Q: How does a binder grip a surface where greasy side chains lie among charged and polar ones? The target is a plasmid stabilization system protein from Vibrio, and the binder is a 94-residue minibinder.

Target: MAQKQHVVIQTTESFDKTVDNAIVYLSQWSDEIQVIERIEGVLDRFEQCVTEHPYAYSRCPELVEMGVNTVRNANIHDFRLLYEVEPQGDRIVIHLLLLLRTRQSIEKQLIEFCLYQ

Starting design: MEIEIIPVKKIDTVEDIYKLILEAAENAKDKALIEFKSDGGETLDILIDKKKKEIDIILSMKKNNGDLIDLAYLIQFTMSRLLKDYKVRIEIIQ

The two are predicted to dock like this:
């Protein structure tokens, strides 16, 4: 059993936009080059893991609760990578869907919306 | 043609937003509008067109708020998986 499967990682428009957003947002407090290097490090770590183990990260629990079972959540440093795995015969395609910061940032926005209902 | 304005009382989790959209899509006669407003003057509008099977997510901001942008994309992506027969669009206005 020499080779198992070839893993290919593909980005999406939404992923690219959330990466750009994260760079813009985090560059408010840190040097932009350092922010880019930090995000590239997260993506390199993700690639290393999913190339060996495409299903290594668990499914996103809040999406599973709603009946979406195909989305996985990789927590790496201060980021969440949302992705899906698509088997294509002798290769596996990893679709990067979103790059998000931690849950706490999203929760803060929900609290702000609740104040004005 | 009728647009139903959906009242929003309390949102504790992002799942509460998904449930509100699903209920509005189920129950609307034609169109429904869900609007969230923040203290900072941001608005997140979700316009549901049941007849055309379209959802428009429109985030309006005066200042760049990356967390809110991330929330809008998460909602757009999730709804496209939950309502596969809908075209779910997103627009960020700054």
């Amino acid at each position: 059993m020499a080779q198992k499967q070839h893993v290919v990682i593909q980005t999406t428009e939404s992923f690219d936009k959330t990466v750009d957003n994260a760079i813009v947002y985090l560059s408010q407090w840190s040097d932009e080059i350092q922010v880019i290097e930090r995000i590239e490090g997260v993506l390199d770590r993700f690639e290393q893991c999913v190339t060996e183990h495409p299903y290594a990260y668990s499914r996103c629990p809040e999406l599973v609760e709603m009946g979406v079972n195909t989305v996985r959540n990789a927590n790496i440093h201060d980021f969440r990578l949302l992705y899906e795995v698509e088997p294509q015969g002798d290769r596996i395609v990893i679709h990067l869907l979103l790059l998000l910061r931690t849950r706490q940032s999203i929760e803060k926005q929900l609290i702000e919306f609740c104040l004005y209902q | 043609m009728e647009i139903e304005i959906i009242p929003v009382k309390k949102i504790d989790t992002v799942e509460d937003i998904y449930k509100l959209i699903l209920e509005a899509a189920e129950n609307a006669k034609d169109k429904a509008l869900i609007e969230f407003k923040s203290d900072g003057g941001e608005t997140l509008d979700i316009l549901i067109d049941k007849k055309k099977k379209e959802i428009d997510i429109i985030l309006s901001m005066k200042k760049n708020n990356g967390d809110l942008i991330d929330l809008a994309y998460l909602i757009q992506f999730t709804m496209s998986r939950l309502l596969k027969d809908y075209k779910v669009r997103i627009e960020i206005i700054q």

A: It has to cover the greasy groups without leaving polar ones buried and unpartnered. Every structure and binding effect here is computed, not measured.

Q: What's the verdict on the binder change Asp39Ser?

A: Neutral. Predicted binding is about the same. Asp39, in a loop, rests against target Tyr116, which the smaller serine only grazes, so that contact seems to matter little. The starting design stays.

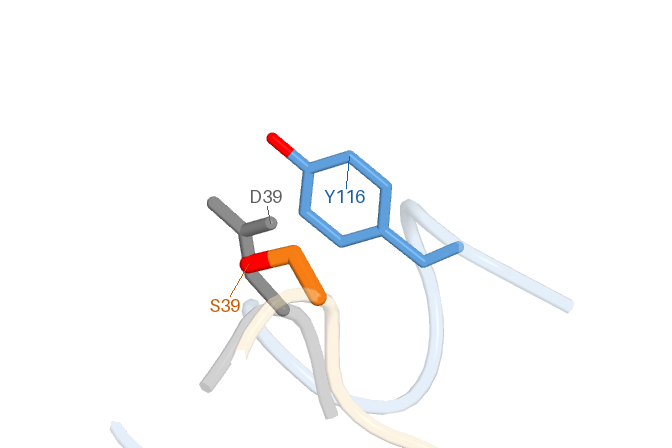
Asp39Ser beside target Tyr116, with the old side chain gray, the new one orange and the target blue. Dashes in these pictures mark polar contacts in a single prediction; some don't hold up in repeat predictions, and the text doesn't count them.

Q: Any binding benefit from Asn64His/Leu68Ala?

A: Yes, a predicted benefit, and this mutant becomes the best design so far. The loop histidine hydrogen-bonds to target Asn21, which asparagine hardly reached. In helix 2, Ala68 keeps target Gln109 but gives up Phe113. The new bond may outweigh the lost packing, though neither change is tested alone.

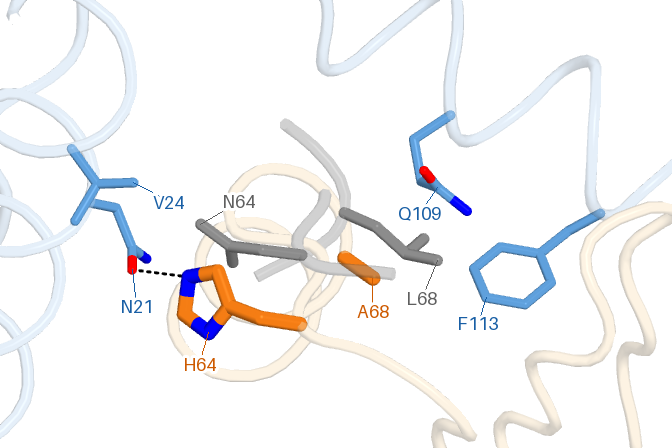
Asn64His/Leu68Ala with target Asn21, Val24, Gln109 and Phe113.

Q: What is the expected affinity change for Glu15Lys/Glu35Ile/Glu42Asp?

A: None to speak of, so these aren't kept. In helix 1, Lys15 replaces a repulsion from target Glu62 with a salt bridge to Glu65. On the strands, position 35 still skims target Gln117 and position 42 still meets Phe113. The contacts don't explain why better charge matching yields nothing.

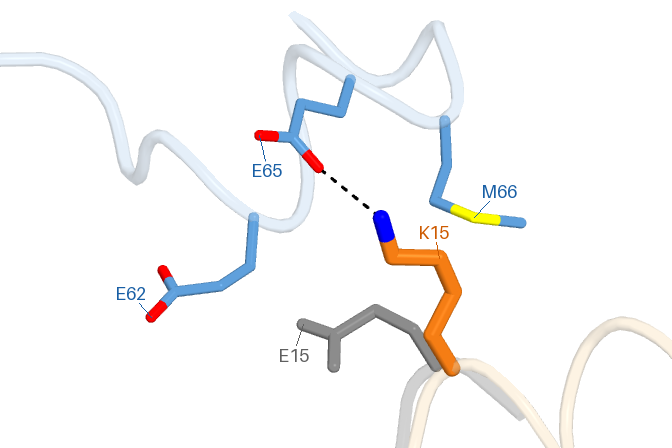
Glu15Lys with target Glu62, Glu65 and Met66.

Q: What's the verdict on Tyr18Leu?

A: Favourable: predicted binding improves, and the change stays. In helix 1, tyrosine only brushes target Leu63 and Met66, whereas leucine settles against Met66. Binder Lys19 also gains a salt bridge to target Glu65. The smaller hydrophobic side chain probably lets the helix seat better.

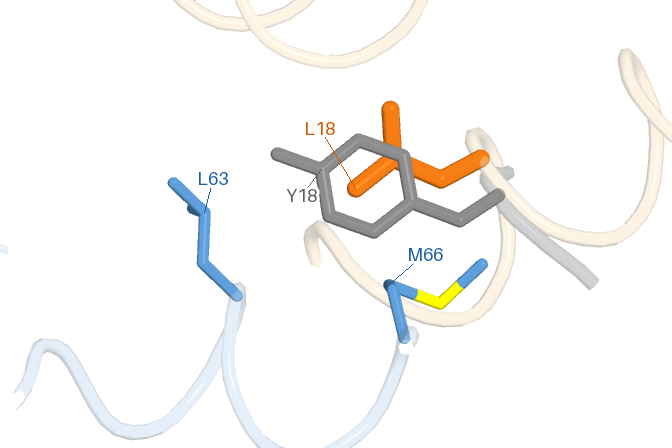
Tyr18Leu with target Leu63 and Met66.

Q: Any binding benefit from Leu22Ile/Asn65Phe?

A: None. It's a large predicted liability and is dropped. Position 22, in helix 1, stays at the fringe of target Met66. Loop residue 65 trades its hydrogen bond to target Gln109 for packing against Gln109 and Glu112, polar groups that probably make poor partners for a phenyl ring.

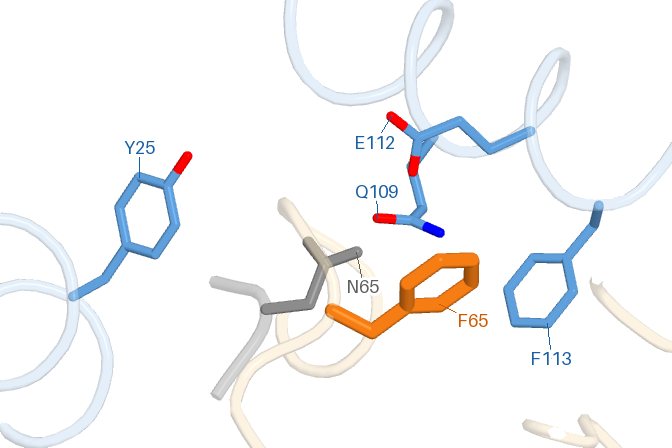
Asn65Phe with target Tyr25, Gln109, Glu112 and Phe113.

Q: What is the expected affinity change for Glu15Ser/Tyr73Leu/Arg81Tyr?

A: A large decrease, so none is kept. Ser15 hydrogen-bonds to target Glu65 but loses glutamate's salt bridge to Arg103. In helix 2, Tyr81 reaches target Val68 and Thr70 but forfeits the bridge to Glu84, while Leu73 retains target Lys17 and Thr18. The lost charge pairs are plausible causes.

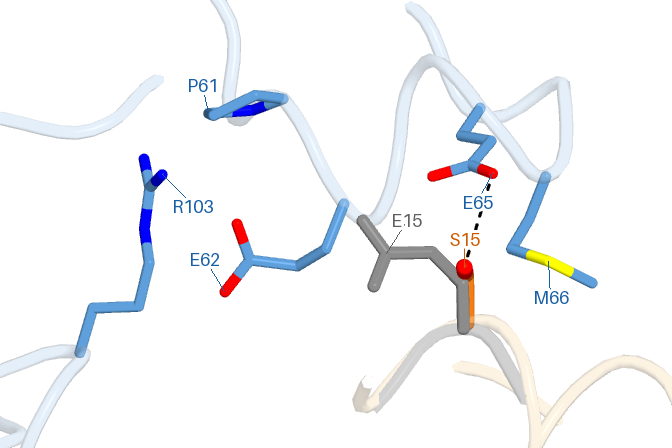
Glu15Ser with target Glu62, Glu65 and Arg103.

Q: What's the verdict on Ser38Ile/Gln76Arg?

A: Unfavourable, with weaker predicted binding, and it's set aside. Strand residue 38 moves from target Glu112 and Phe113 to Ile106 and Gln109. Position 76 in helix 2, formerly marginal, bonds to target Glu13 and Ser14. The whole binder shifts and loses contacts elsewhere, which may cancel these gains.

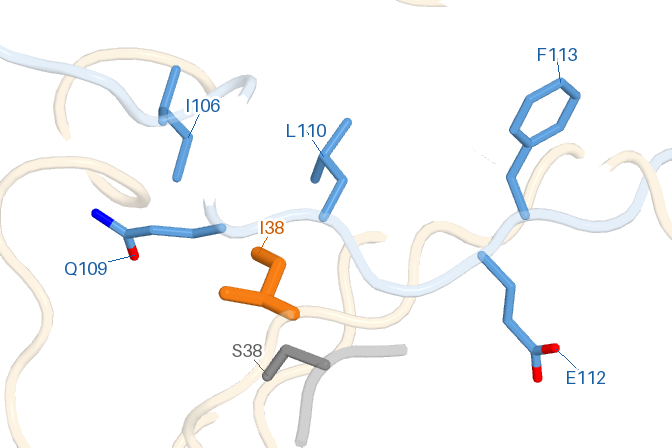
Ser38Ile with target Ile106, Gln109, Glu112 and Phe113.

Q: Any binding benefit from Phe36Met/Asp39Ser?

A: Yes, a predicted benefit, and both carry forward. Strand residue 36 keeps target Phe113 while releasing Cys114. Ser39 holds target Tyr116 and adds a hydrogen bond to Glu112, and the backbone of binder Val14 bonds to target Glu107. Asp39Ser alone was neutral in an earlier design, so the gain may come from methionine or from the combination.

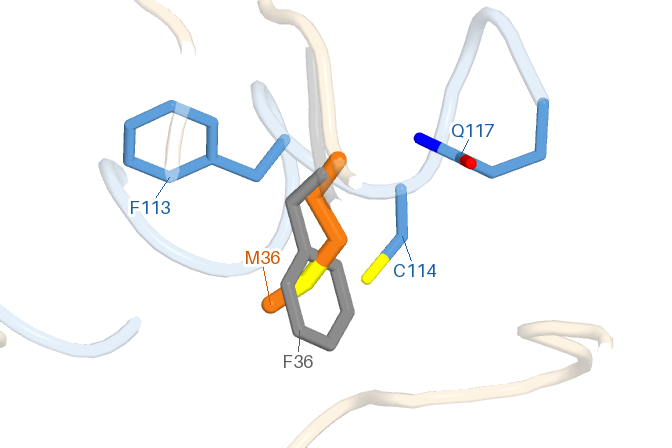
Phe36Met with target Phe113, Cys114 and Gln117.

Q: What is the expected affinity change for Glu35Asn/Tyr73His?

A: A decrease, so it's discarded. Position 35 remains peripheral, and His73 lies against target Lys17 and Thr18 as tyrosine does. The contacts don't explain the loss, though a smaller, more polar ring may cover that surface less well.

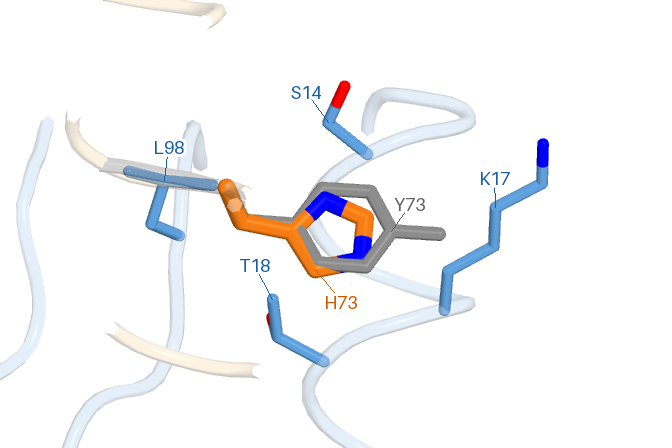
Tyr73His with target Ser14, Lys17, Thr18 and Leu98.

Q: What's the verdict on Thr13Ser/Ala68Leu/Leu71Phe?

A: Neutral. Modelled binding is about level, and nothing is adopted. Loop residue 13 loosens from target Glu107. Leu68 meets target Gln109 and Phe113, as alanine by now does too. In helix 2, Phe71 keeps target Ile106 and Leu110 but loses Phe113, so the extra bulk seems to buy nothing.

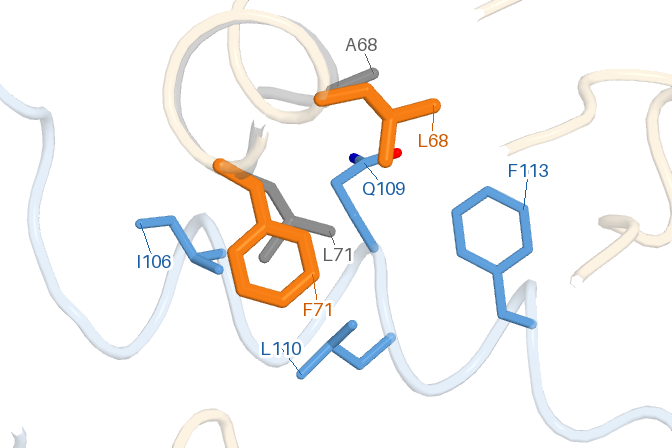
Ala68Leu/Leu71Phe with target Ile106, Gln109, Leu110 and Phe113.

Q: Any binding benefit from Lys19Met/Ser38Val/Asp70Thr?

A: None. It's a severe computed liability and is rejected. Asp70, in helix 2, hydrogen-bonds to target Asn21 and the Arg101 backbone, and threonine does neither. Met19 loses the salt bridge to target Glu65, and Val38 leaves target Glu112 and Phe113 for Cys114. Losing polar anchors probably hurts, but the blame can't be apportioned.

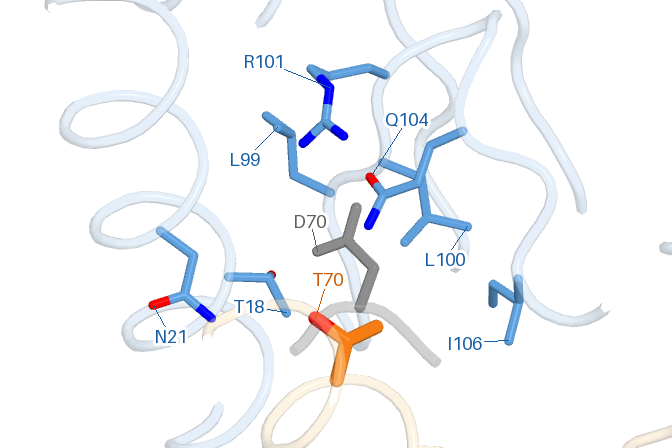
Asp70Thr with target Thr18, Asn21, Leu100, Arg101 and Ile106.

Q: What is the expected affinity change for Leu18Gly/Glu35His?

A: A decrease, and the best design so far stands. Position 35 still hardly reaches target Gln117. Gly18 has no side chain to press against target Met66 and may also loosen helix 1, where neighbouring Lys19 loses its salt bridge.

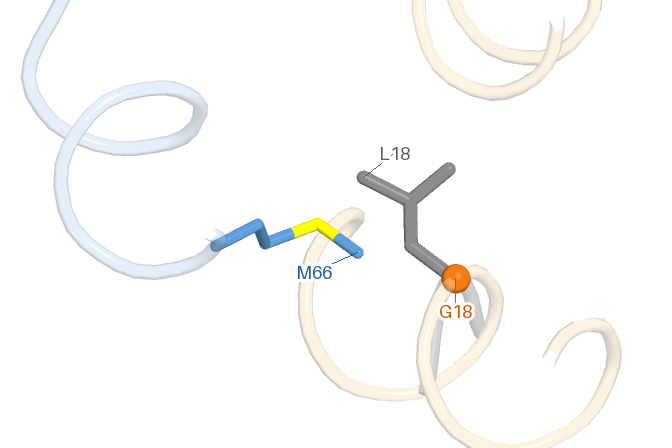
Leu18Gly with target Met66.

Q: What's the verdict on Thr43Phe/Gly66Tyr?

A: Unfavourable, with far weaker predicted binding, so neither stays. Strand residue 43 only skims target Phe113 either way. At the start of helix 2, Tyr66 keeps glycine's backbone bond to target Asn21 and adds packing around Ala22, Tyr25 and Arg101. Binder His64 loses target Tyr25, however, which suggests crowding.

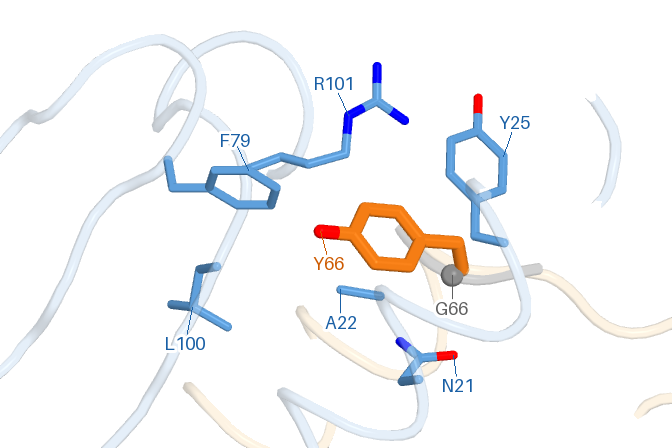
Gly66Tyr with target Asn21, Ala22, Tyr25 and Arg101.

Q: Any binding benefit from Met36Arg/Lys37Ala/Ala68Tyr?

A: None. It's a major predicted liability and goes no further. Arg36 still meets target Phe113, position 37 remains marginal, and Tyr68 adds a hydrogen bond to target Glu112. Binder Thr13 and Val14 lose their hold on target Glu107, so the new charge or bulk may unsettle the fit.

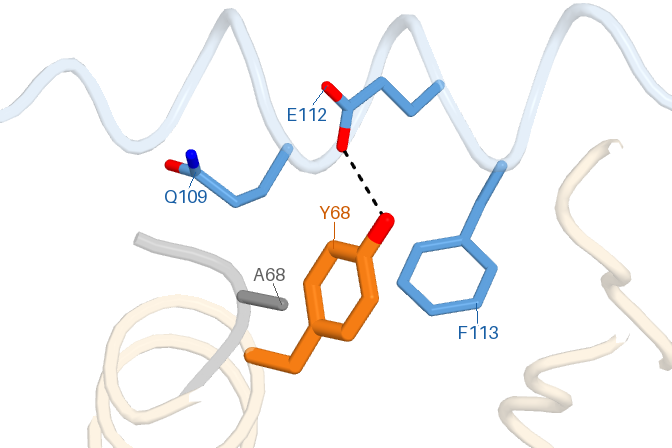
Ala68Tyr with target Gln109, Glu112 and Phe113.

Q: What is the expected affinity change for Glu15Ala/Leu71Phe?

A: A large decrease, so it's dropped. Ala15 loses target Glu62 and the salt bridge to Arg103, while Phe71 keeps leucine's partners and adds target Gln109. Phe71 appeared in a neutral mutant, so suspicion falls on alanine. Lysine was tolerated at 15, hinting that a long charged side chain matters more than its sign.

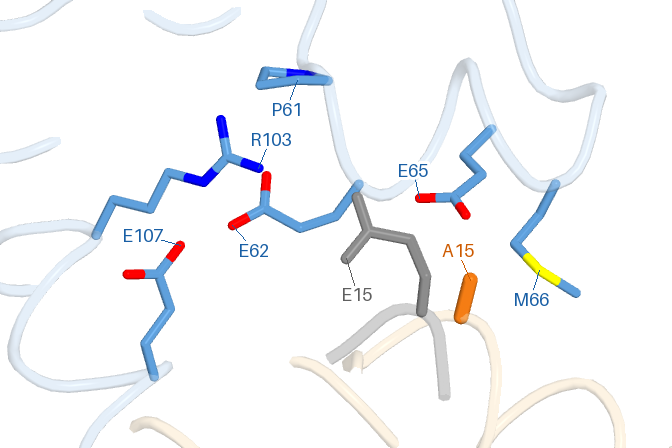
Glu15Ala with target Glu62, Glu65, Met66 and Arg103.

Q: What's the verdict on Leu18Ile/Leu71Val?

A: Unfavourable, with weaker modelled binding, so both leucines stay. Ile18 still touches target Met66, while Val71 exchanges target Phe113 for Gln109. Shorter reach at 71 may matter, and both replacements branch near the backbone, which helices tend to disfavour.

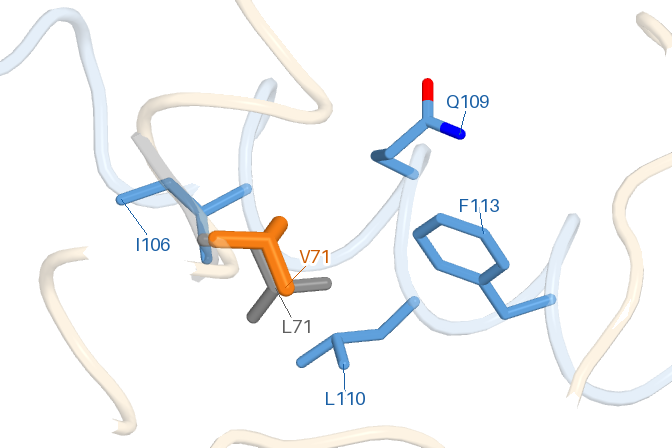
Leu71Val with target Ile106, Gln109, Leu110 and Phe113.

Q: Any binding benefit from Thr13Ile/Gly66Asn/Asp70Leu?

A: None. Predicted binding is far weaker, and it's rejected. Ile13 keeps target Glu107, but binder positions 64, 66 and 70 all lose their hydrogen bonds to target Asn21. Leu70 also cannot bond to the backbone of target Arg101. Packing apparently cannot replace this polar network.

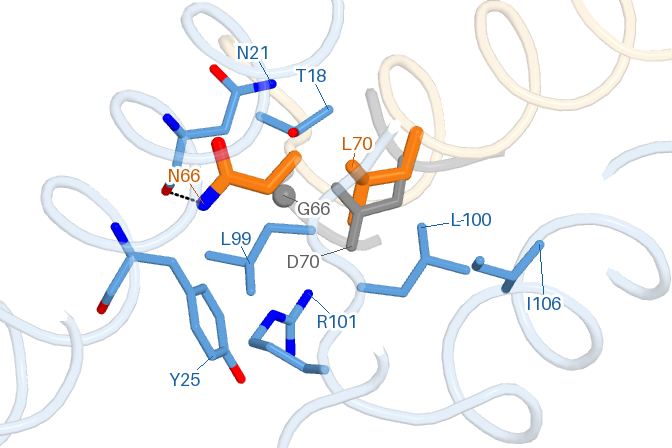
Gly66Asn/Asp70Leu with target Asn21, Tyr25, Leu100 and Arg101.

Q: What is the expected affinity change for Asp12Lys/Ile69Val/Tyr73Phe?

A: An increase, and all three are kept. Loop residue 12 stays at the edge of target Glu107, and Val69 in helix 2 still touches target Asn21. Phe73 keeps target Lys17 and Thr18 and adds Ser14. The ring may fit better without its hydroxyl, or lysine may suit the nearby acid, but no change is isolated.

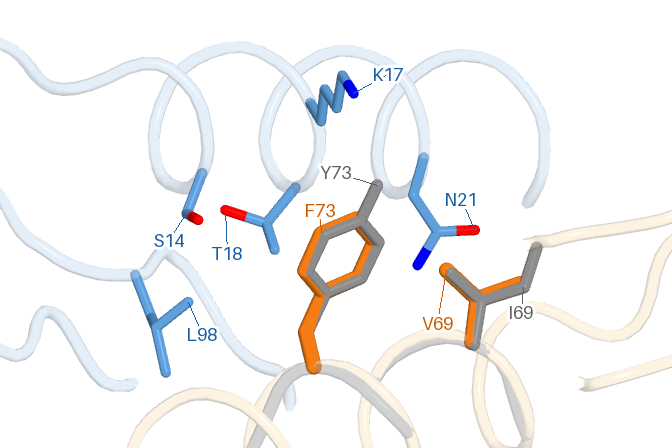
Ile69Val/Tyr73Phe with target Ser14, Lys17, Thr18 and Asn21.

Q: What's the verdict on Glu26Arg?

A: Neutral. Predicted binding is essentially unchanged, so it isn't adopted. Neither side chain at this helix 1 position makes lasting contact with the target, which probably explains the indifference to charge.

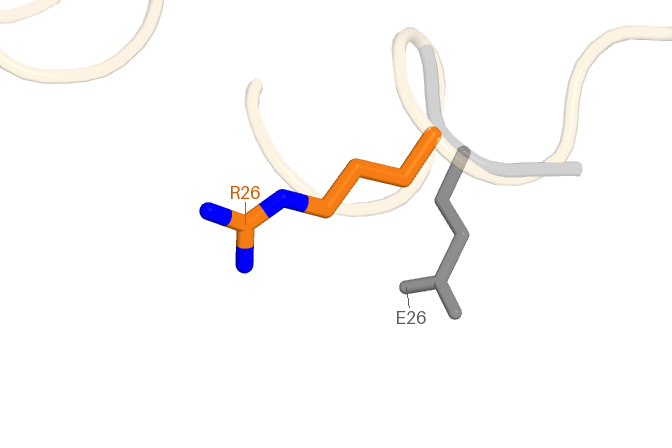
Glu26Arg, with no target residue close enough to draw.

Q: Which design is best overall?

A: The one carrying Asp12Lys/Tyr18Leu/Phe36Met/Asp39Ser/Asn64His/Leu68Ala/Ile69Val/Tyr73Phe. It is predicted to bind far better than the start, with a confidently modelled interface.

Final design: MEIEIIPVKKIKTVEDILKLILEAAENAKDKALIEMKSSGGETLDILIDKKKKEIDIILSMKKHNGDAVDLAFLIQFTMSRLLKDYKVRIEIIQ

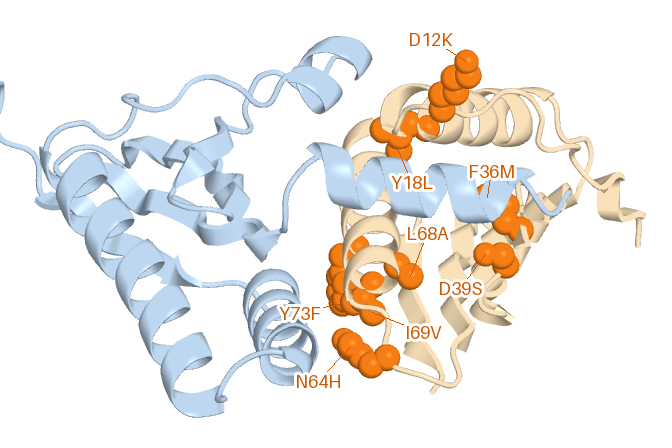
The final complex, with the target pale blue, the binder pale orange and side chains that differ from the start as orange spheres.

Q: What does this target want from a binder?

A: The predictions favour a hydrophobic face on helix 2, with Leu71 against target Ile106, Leu110 and Phe113, and binder Phe77 against target Leu63, Val71, Leu97 and Leu98. Leucine at 18, facing target Met66, is the only gain traced to a single change. Methionine at 36, alanine at 68 and phenylalanine at 73 are favoured as parts of combinations.

Around that core, they favour matched polar partners. Binder His64, Gly66 and Asp70 bond to target Asn21, and binder Asn65 to target Gln109. Binder Glu15, Lys19 and Arg81 pair with target Arg103, Glu65 and Glu84, respectively.

Though the evidence comes mostly from combined changes, the predictions argue against trading those bonds for greasy contacts, enlarging Gly66, shortening position 15, or replacing Leu18 and Leu71 with residues less suited to a helix.